# Minibinder substitutions against a Mucilaginibacter signal peptidase

The target is an S26 family signal peptidase from Mucilaginibacter.

Target sequence: MNKDIWLGLLHVKTINGNNDLGHAIGAVVNVAYRALDREDFLIVAKESFESFDFDVLGFEEIERGDLSVINADNAEKRNLLKRIAEGDEFAWGTFHTYSTE

Starting binder sequence: SIADVLDFLEELRNQPFGNLAEAQAQIDVAEDAIEELAEEIDEEETKELYRKLNAVFNSILERFKEARR

Modelled complex:
């Protein structure tokens, strides 16, 4: 067993005419990925979002997904752990979108 | 109920969405329903509902990717 689940808050923007966020130009979103370590998480998450025509501008709140460690009141991260637990490679949470600078 | 959640998830799997943010909002509704139902059903049933939820989202996400090709 070489991969853990990793969690982070990503700042993303649409590119290449991607309208997936509707009128919004960007978002912050909690995500979960199976990854070898923190650096691998950064790589796999960025490549994953880019494959869906998002640019990744930043990462925050990166932590290993462990239900005994994650703040019990952080429903978004805890729910992502539940969604990925049965072997899926990733899960995306709520897009907290914005339309203007 | 479990049956209501399963019906909703199947509806979402088949629904055309205008954008991904709209789709995710409906996934959040389903997730809230699962979270509430989890207080009344056993752990294995809960895990299966979360697995199905994520599978539905992944299916929708792939549709958006394919539509842009």
């Amino acid at each position: 067993m070489n991969k853990d689940i990793w969690l982070g808050l990503l700042h993303v923007k649409t590119i290449n005419g991607n309208n997936d966020l509707g009128h919004a130009i960007g978002a912050v979103v909690n995500v979960a990925y199976r990854a070898l370590d923190r650096e691998d998480f950064l790589i796999v998450a960025k490549e994953s979002f880019e494959s869906f025509d998002f640019d990744v501008l930043g990462f925050e709140e990166i932590e290993r997904g462990d239900l005994s460690v994650i703040n019990a009141d952080n429903a978004e991260k805890r729910n992502l752990l539940k969604r990925i637990a049965e072997g899926d490679e990733f899960a995306w949470g709520t897009f907290h979108t914005y339309s203007t600078e | 109920s479990i049956a209501d959640v399963l019906d909703f998830l199947e509806e979402l799997r088949n629904q055309p969405f205008g954008n991904l943010a709209e789709a995710q909002a409906q996934i959040d509704v389903a997730e809230d329903a699962i979270e509430e139902l989890a207080e009344e059903i056993d752990e294995e049933e809960t895990k299966e509902l979360y697995r199905k939820l994520n599978a539905v989202f992944n299916s929708i996400l792939e549709r958006f990717k394919e539509a842009r090709r």

All structures here are modeled, and every verdict on binding is a prediction drawn from them rather than a measurement.

## The loop, helix 2 and helix 3

What follows from N to Y at position 19, in the binder's loop?

Prediction: The substitution is computed to be strongly unfavorable against the starting design, which remains the reference. Binder N19 rests against target D20, whereas the variant cannot be placed reliably. The larger ring may be hard to accommodate in this sequence background.

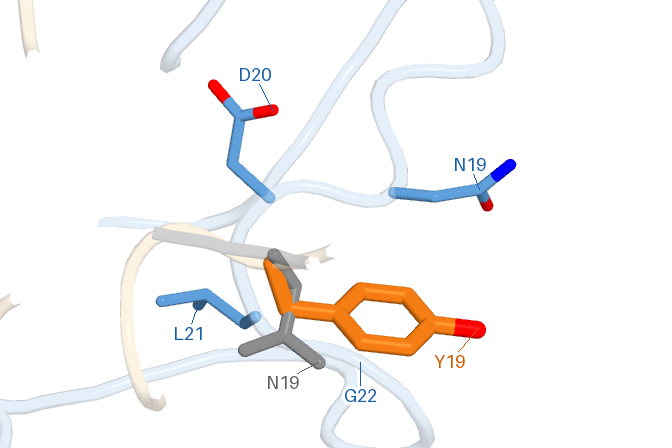
N to Y at position 19, overlaid on the reference pose, with the old side chain gray, the new orange, and target N19, D20, L21 and G22 blue. Throughout, dashed lines are the polar contacts of just the one model drawn; the discussion ignores those that don't recur across predictions.

How does the binder fare with L to M at position 20, A to N at position 21 and N to L at position 54?

Prediction: The combination is predicted to be severely damaging and is dropped. In helix 2, binder L20 and A21 form main-chain hydrogen bonds with target D20. In helix 3, binder N54 hydrogen-bonds to target R83, D88 and the F90 backbone. The variant has no dependable placement. Leucine cannot supply asparagine's side-chain bonds, but blame cannot be assigned to any single substitution.

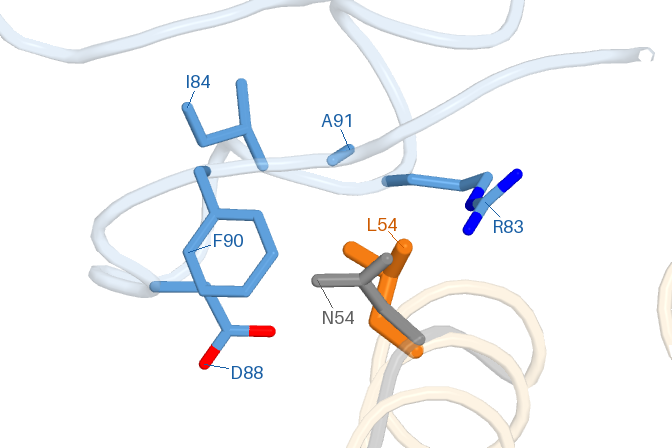
N to L at position 54, overlaid on the reference pose, near target R83, D88 and F90.

What does R to K at position 68, late in helix 3, do?

Prediction: It is predicted to be tolerated, without gain, so arginine stays. Lysine, also positively charged, preserves the salt bridges to target D20 and D53 and the hydrogen bond to the target's F52 backbone, which probably explains the similar result.

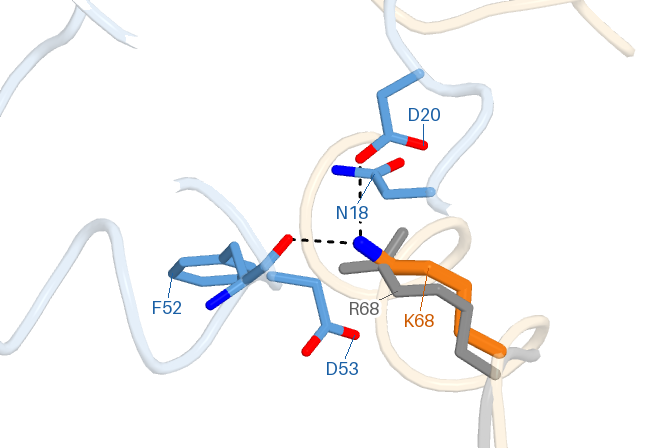
R to K at position 68, with target N18, D20, F52 and D53.

What is the effect of L to N at position 20?

Prediction: This is computed to be highly unfavorable, and leucine is retained. Binder L20 lies against target D20, F54 and F95, while the variant finds no convincing binding mode. A polar amide is probably a poor partner for those aromatic rings.

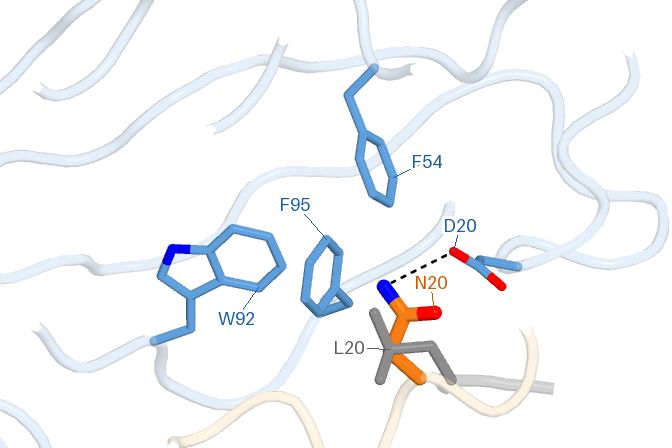
L to N at position 20, with target D20, F54, W92 and F95.

What happens with Y to W at position 50, in helix 3?

Prediction: The variant is predicted to be advantageous and becomes the reference. Tyrosine hydrogen-bonds to target N79 and leans on target K82 and R83. Tryptophan trades that bond for packing against N79 while keeping the other partners, and its broader ring may better cover the long lysine and arginine stems. Binder E31 also gains a hydrogen bond to target N79, and binder E35 a salt bridge to target K82.

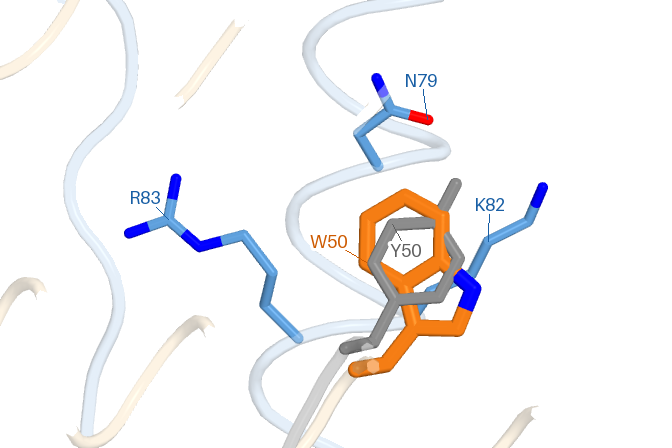
Y to W at position 50, with target N79, K82 and R83.

## Around target D20 and F52

With binder W50 in place, what comes of N to Y at position 19?

Prediction: Again it is computed to be strongly unfavorable, leaving the reference unchanged. Binder N19 now only grazes target D20 and G22, yet the variant has no reliable placement. Such faint contacts do not explain so large an effect.

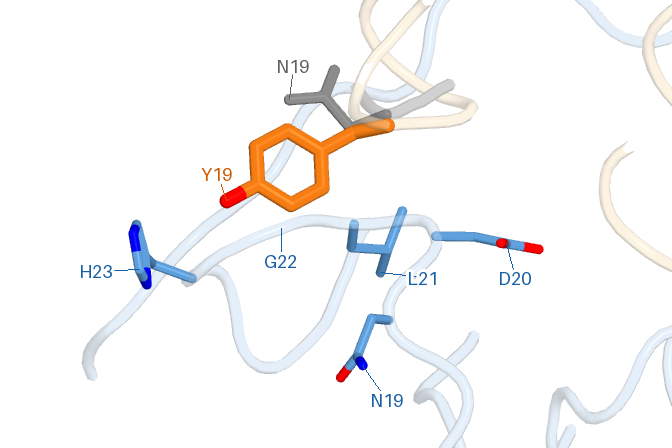
N to Y at position 19, with target D20, L21, G22 and H23.

What results from L to M at position 20, W to Y at position 50 and L to A at position 61?

Prediction: Together they are computed to be unfavorable, and none is kept. Binder M20 retains the main-chain bond to target D20 but loses target F95. In helix 3, binder L61 meets target F52, F90 and W92, whereas alanine reaches only F52. Binder Y50 reverses the earlier favorable substitution. Thinner hydrophobic packing is a plausible cause, though the individual shares are unknown.

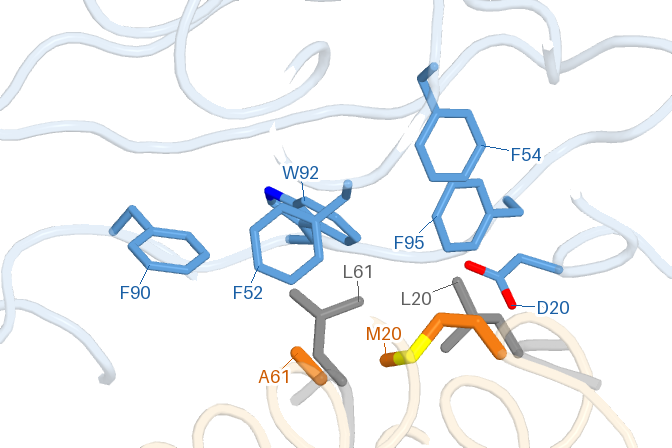
L to M at position 20 and L to A at position 61, with target D20, F52, F90, W92 and F95.

What about N to Y at position 19, E to R at position 62 and R to K at position 68 together?

Prediction: This variant is computed to be favorable, and all three substitutions enter the reference. Binder Y19 now lies along target D20, L21 and G22. In helix 3, binder E62 touches target F52, but its replacement has no lasting contact. Binder K68 keeps the salt bridge to target D20, loses that to target D53 and hydrogen-bonds to target N18. Since tyrosine alone is predicted to be damaging, its fit seems to depend on its companions, and no single substitution earns the credit.

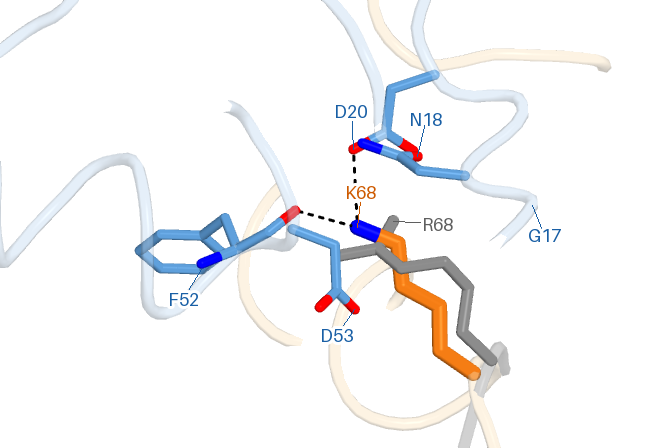
R to K at position 68, with target G17, N18, D20, F52 and D53.

How does S to A at position 59, in helix 3, compare?

Prediction: It is computed to be neutral, and serine stays. Neither side chain engages the target steadily, so removing the hydroxyl presumably leaves the interface alone.

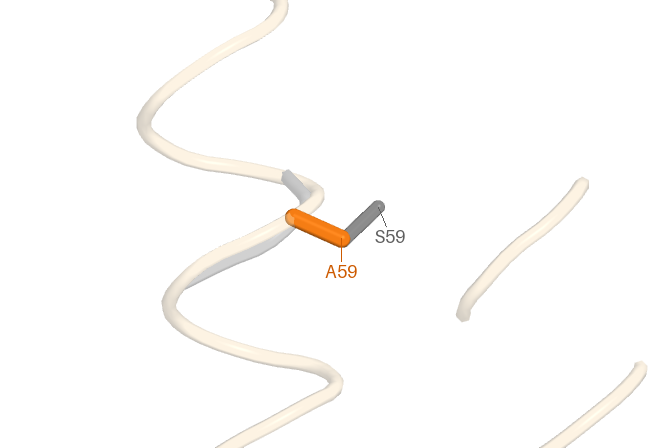
S to A at position 59, with no target residue near enough to draw.

What follows from L to D at position 20?

Prediction: The substitution is predicted to be very damaging and is discarded. Binder L20 now nestles against target D20, W92 and F95, and no trustworthy complex emerges with aspartate. Burying a negative charge beside aromatic rings and another aspartate is probably costly.

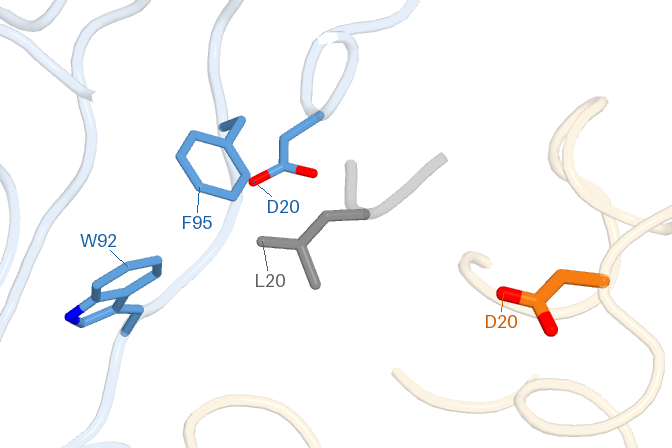
L to D at position 20, overlaid on the reference pose, near target D20, W92 and F95.

What does K to Q at position 68 do?

Prediction: Glutamine is predicted to be tolerated, with little difference, so the reference keeps lysine. The salt bridge to target D20 and hydrogen bonds to target N18 and F52 give way to glancing contacts. Positive charge therefore appears dispensable here.

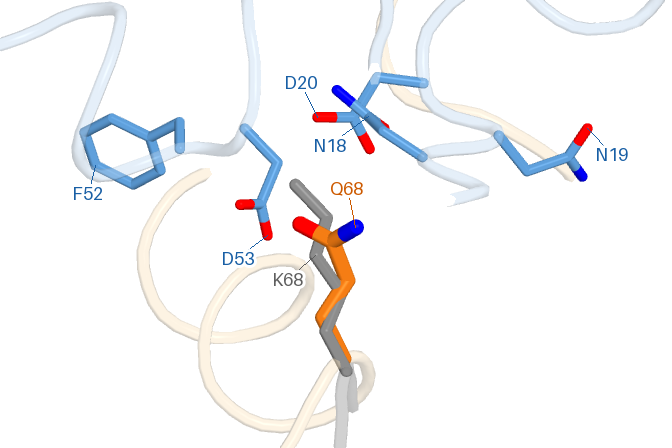
K to Q at position 68, with target N18, D20, F52 and D53.

## Along helix 2

How does E to S at position 35 fare?

Prediction: Serine is predicted to be advantageous and joins the reference. Binder E35 forms salt bridges with target R78 and K82, while serine merely brushes target N79. The contacts do not explain the gain, although exposed salt bridges often contribute little because water competes for the charges.

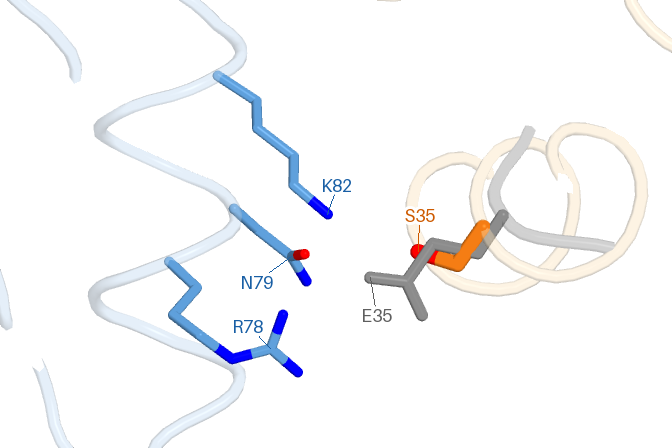
E to S at position 35, with target R78, N79 and K82.

What is the effect of Q to R at position 24?

Prediction: The result is computed to be strongly unfavorable, so glutamine remains. Either residue hydrogen-bonds to the backbone of target W92 and G93, but arginine brings a positive charge close to target R83. Repulsion may unsettle the neighborhood: binder E31 loses its hydrogen bond to target N79, and binder N54 its bond to target D88. A new salt bridge between binder R51 and target E86 evidently does not compensate.

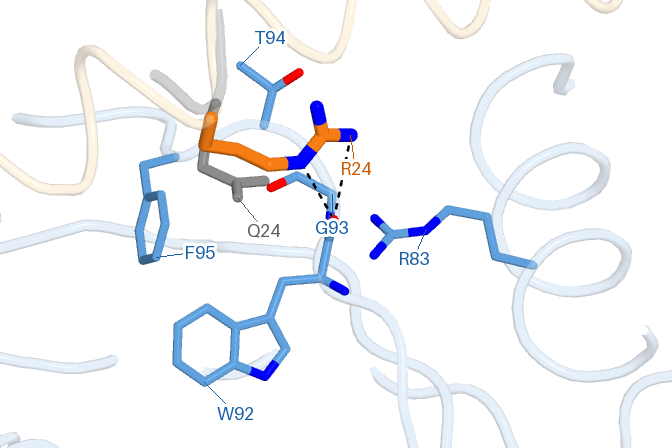
Q to R at position 24, with target R83, W92, G93 and F95.

## Along helix 3

What happens with K to L at position 68?

Prediction: Leucine is predicted to be severely damaging and is not adopted. Lysine bonds to target N18, D20 and the F52 backbone, whereas the variant cannot be positioned with confidence. Because arginine, lysine and glutamine fare similarly, this site seems to need a polar side chain, charged or not.

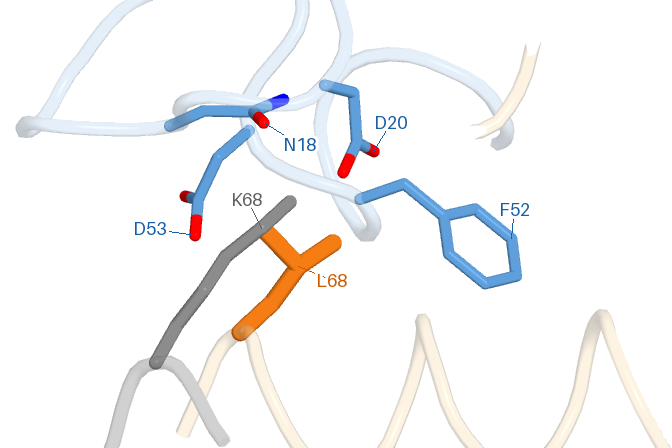
K to L at position 68, with target N18, D20, F52 and D53.

What comes of N to S at position 54?

Prediction: The reference stands, as the variant is computed to be highly unfavorable. Binder N54 links target R83, D88 and the F90 backbone, and no credible arrangement appears with serine. An amide both donates and accepts hydrogen bonds, and the shorter hydroxyl side chain probably cannot span the same partners.

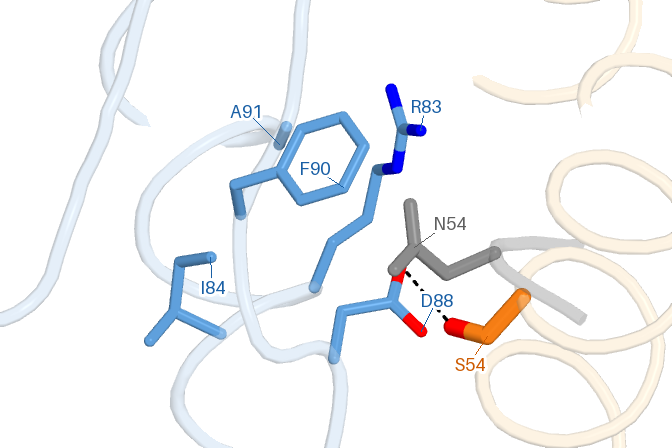
N to S at position 54, with target R83, D88 and F90.

How does L to F at position 53 compare?

Prediction: Phenylalanine is predicted to be very damaging, and leucine is kept. Binder L53 sits against target R83, while the variant lacks a well-defined placement. The larger, rigid ring may crowd that arginine, which binder W50 and N54 also contact.

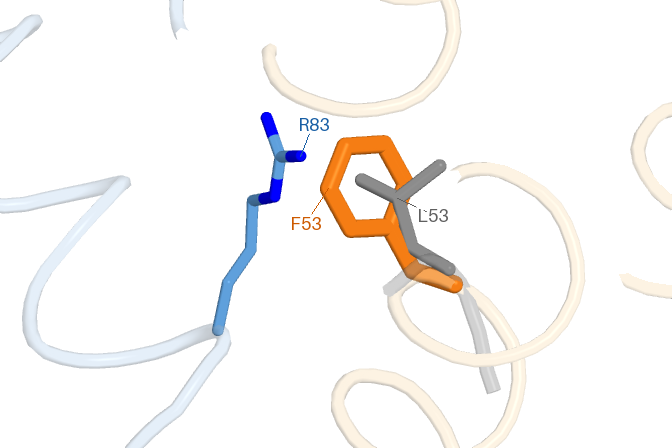
L to F at position 53, overlaid on the reference pose, near target R83.

## The whole interface

The best design combines N to Y at position 19, E to S at position 35, Y to W at position 50, E to R at position 62 and R to K at position 68. It is computed to be far more favorable than the start, with a confidently modeled interface.

Final binder sequence: SIADVLDFLEELRNQPFGYLAEAQAQIDVAEDAISELAEEIDEEETKELWRKLNAVFNSILRRFKEAKR

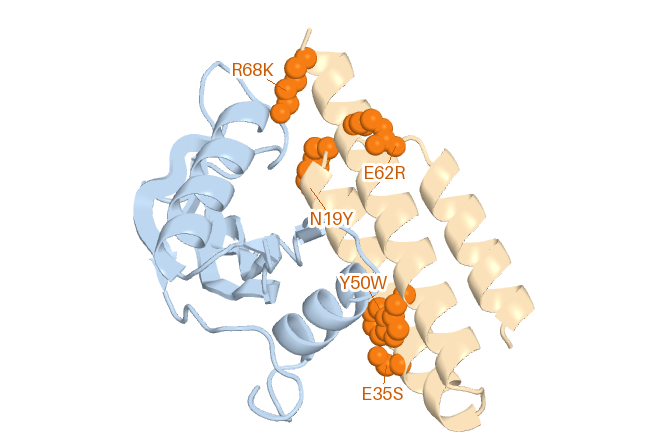
The final complex, with the target pale blue, the binder pale orange and side chains that differ from the start as orange spheres.

The predictions favor hydrophobic cover for the target's aromatic residues: binder L20 against target W92 and F95, and binder F57 and L61 against target F90 and W92. Around target R83, they favor a broad tryptophan at binder position 50, leucine at 53 and a hydrogen-bonding asparagine at 54, with neutral glutamine at 24. Target D20 is met by the backbone of binder L20 and A21 and by a polar side chain at binder position 68. Serine is preferred to glutamate at binder position 35, while binder Y19 appears in a favorable variant only alongside R62 and K68.

On the binder, the predictions argue against asparagine or aspartate at position 20, arginine at 24, a bulky ring at 53, a shortened side chain at 54 and a hydrophobic one at 68.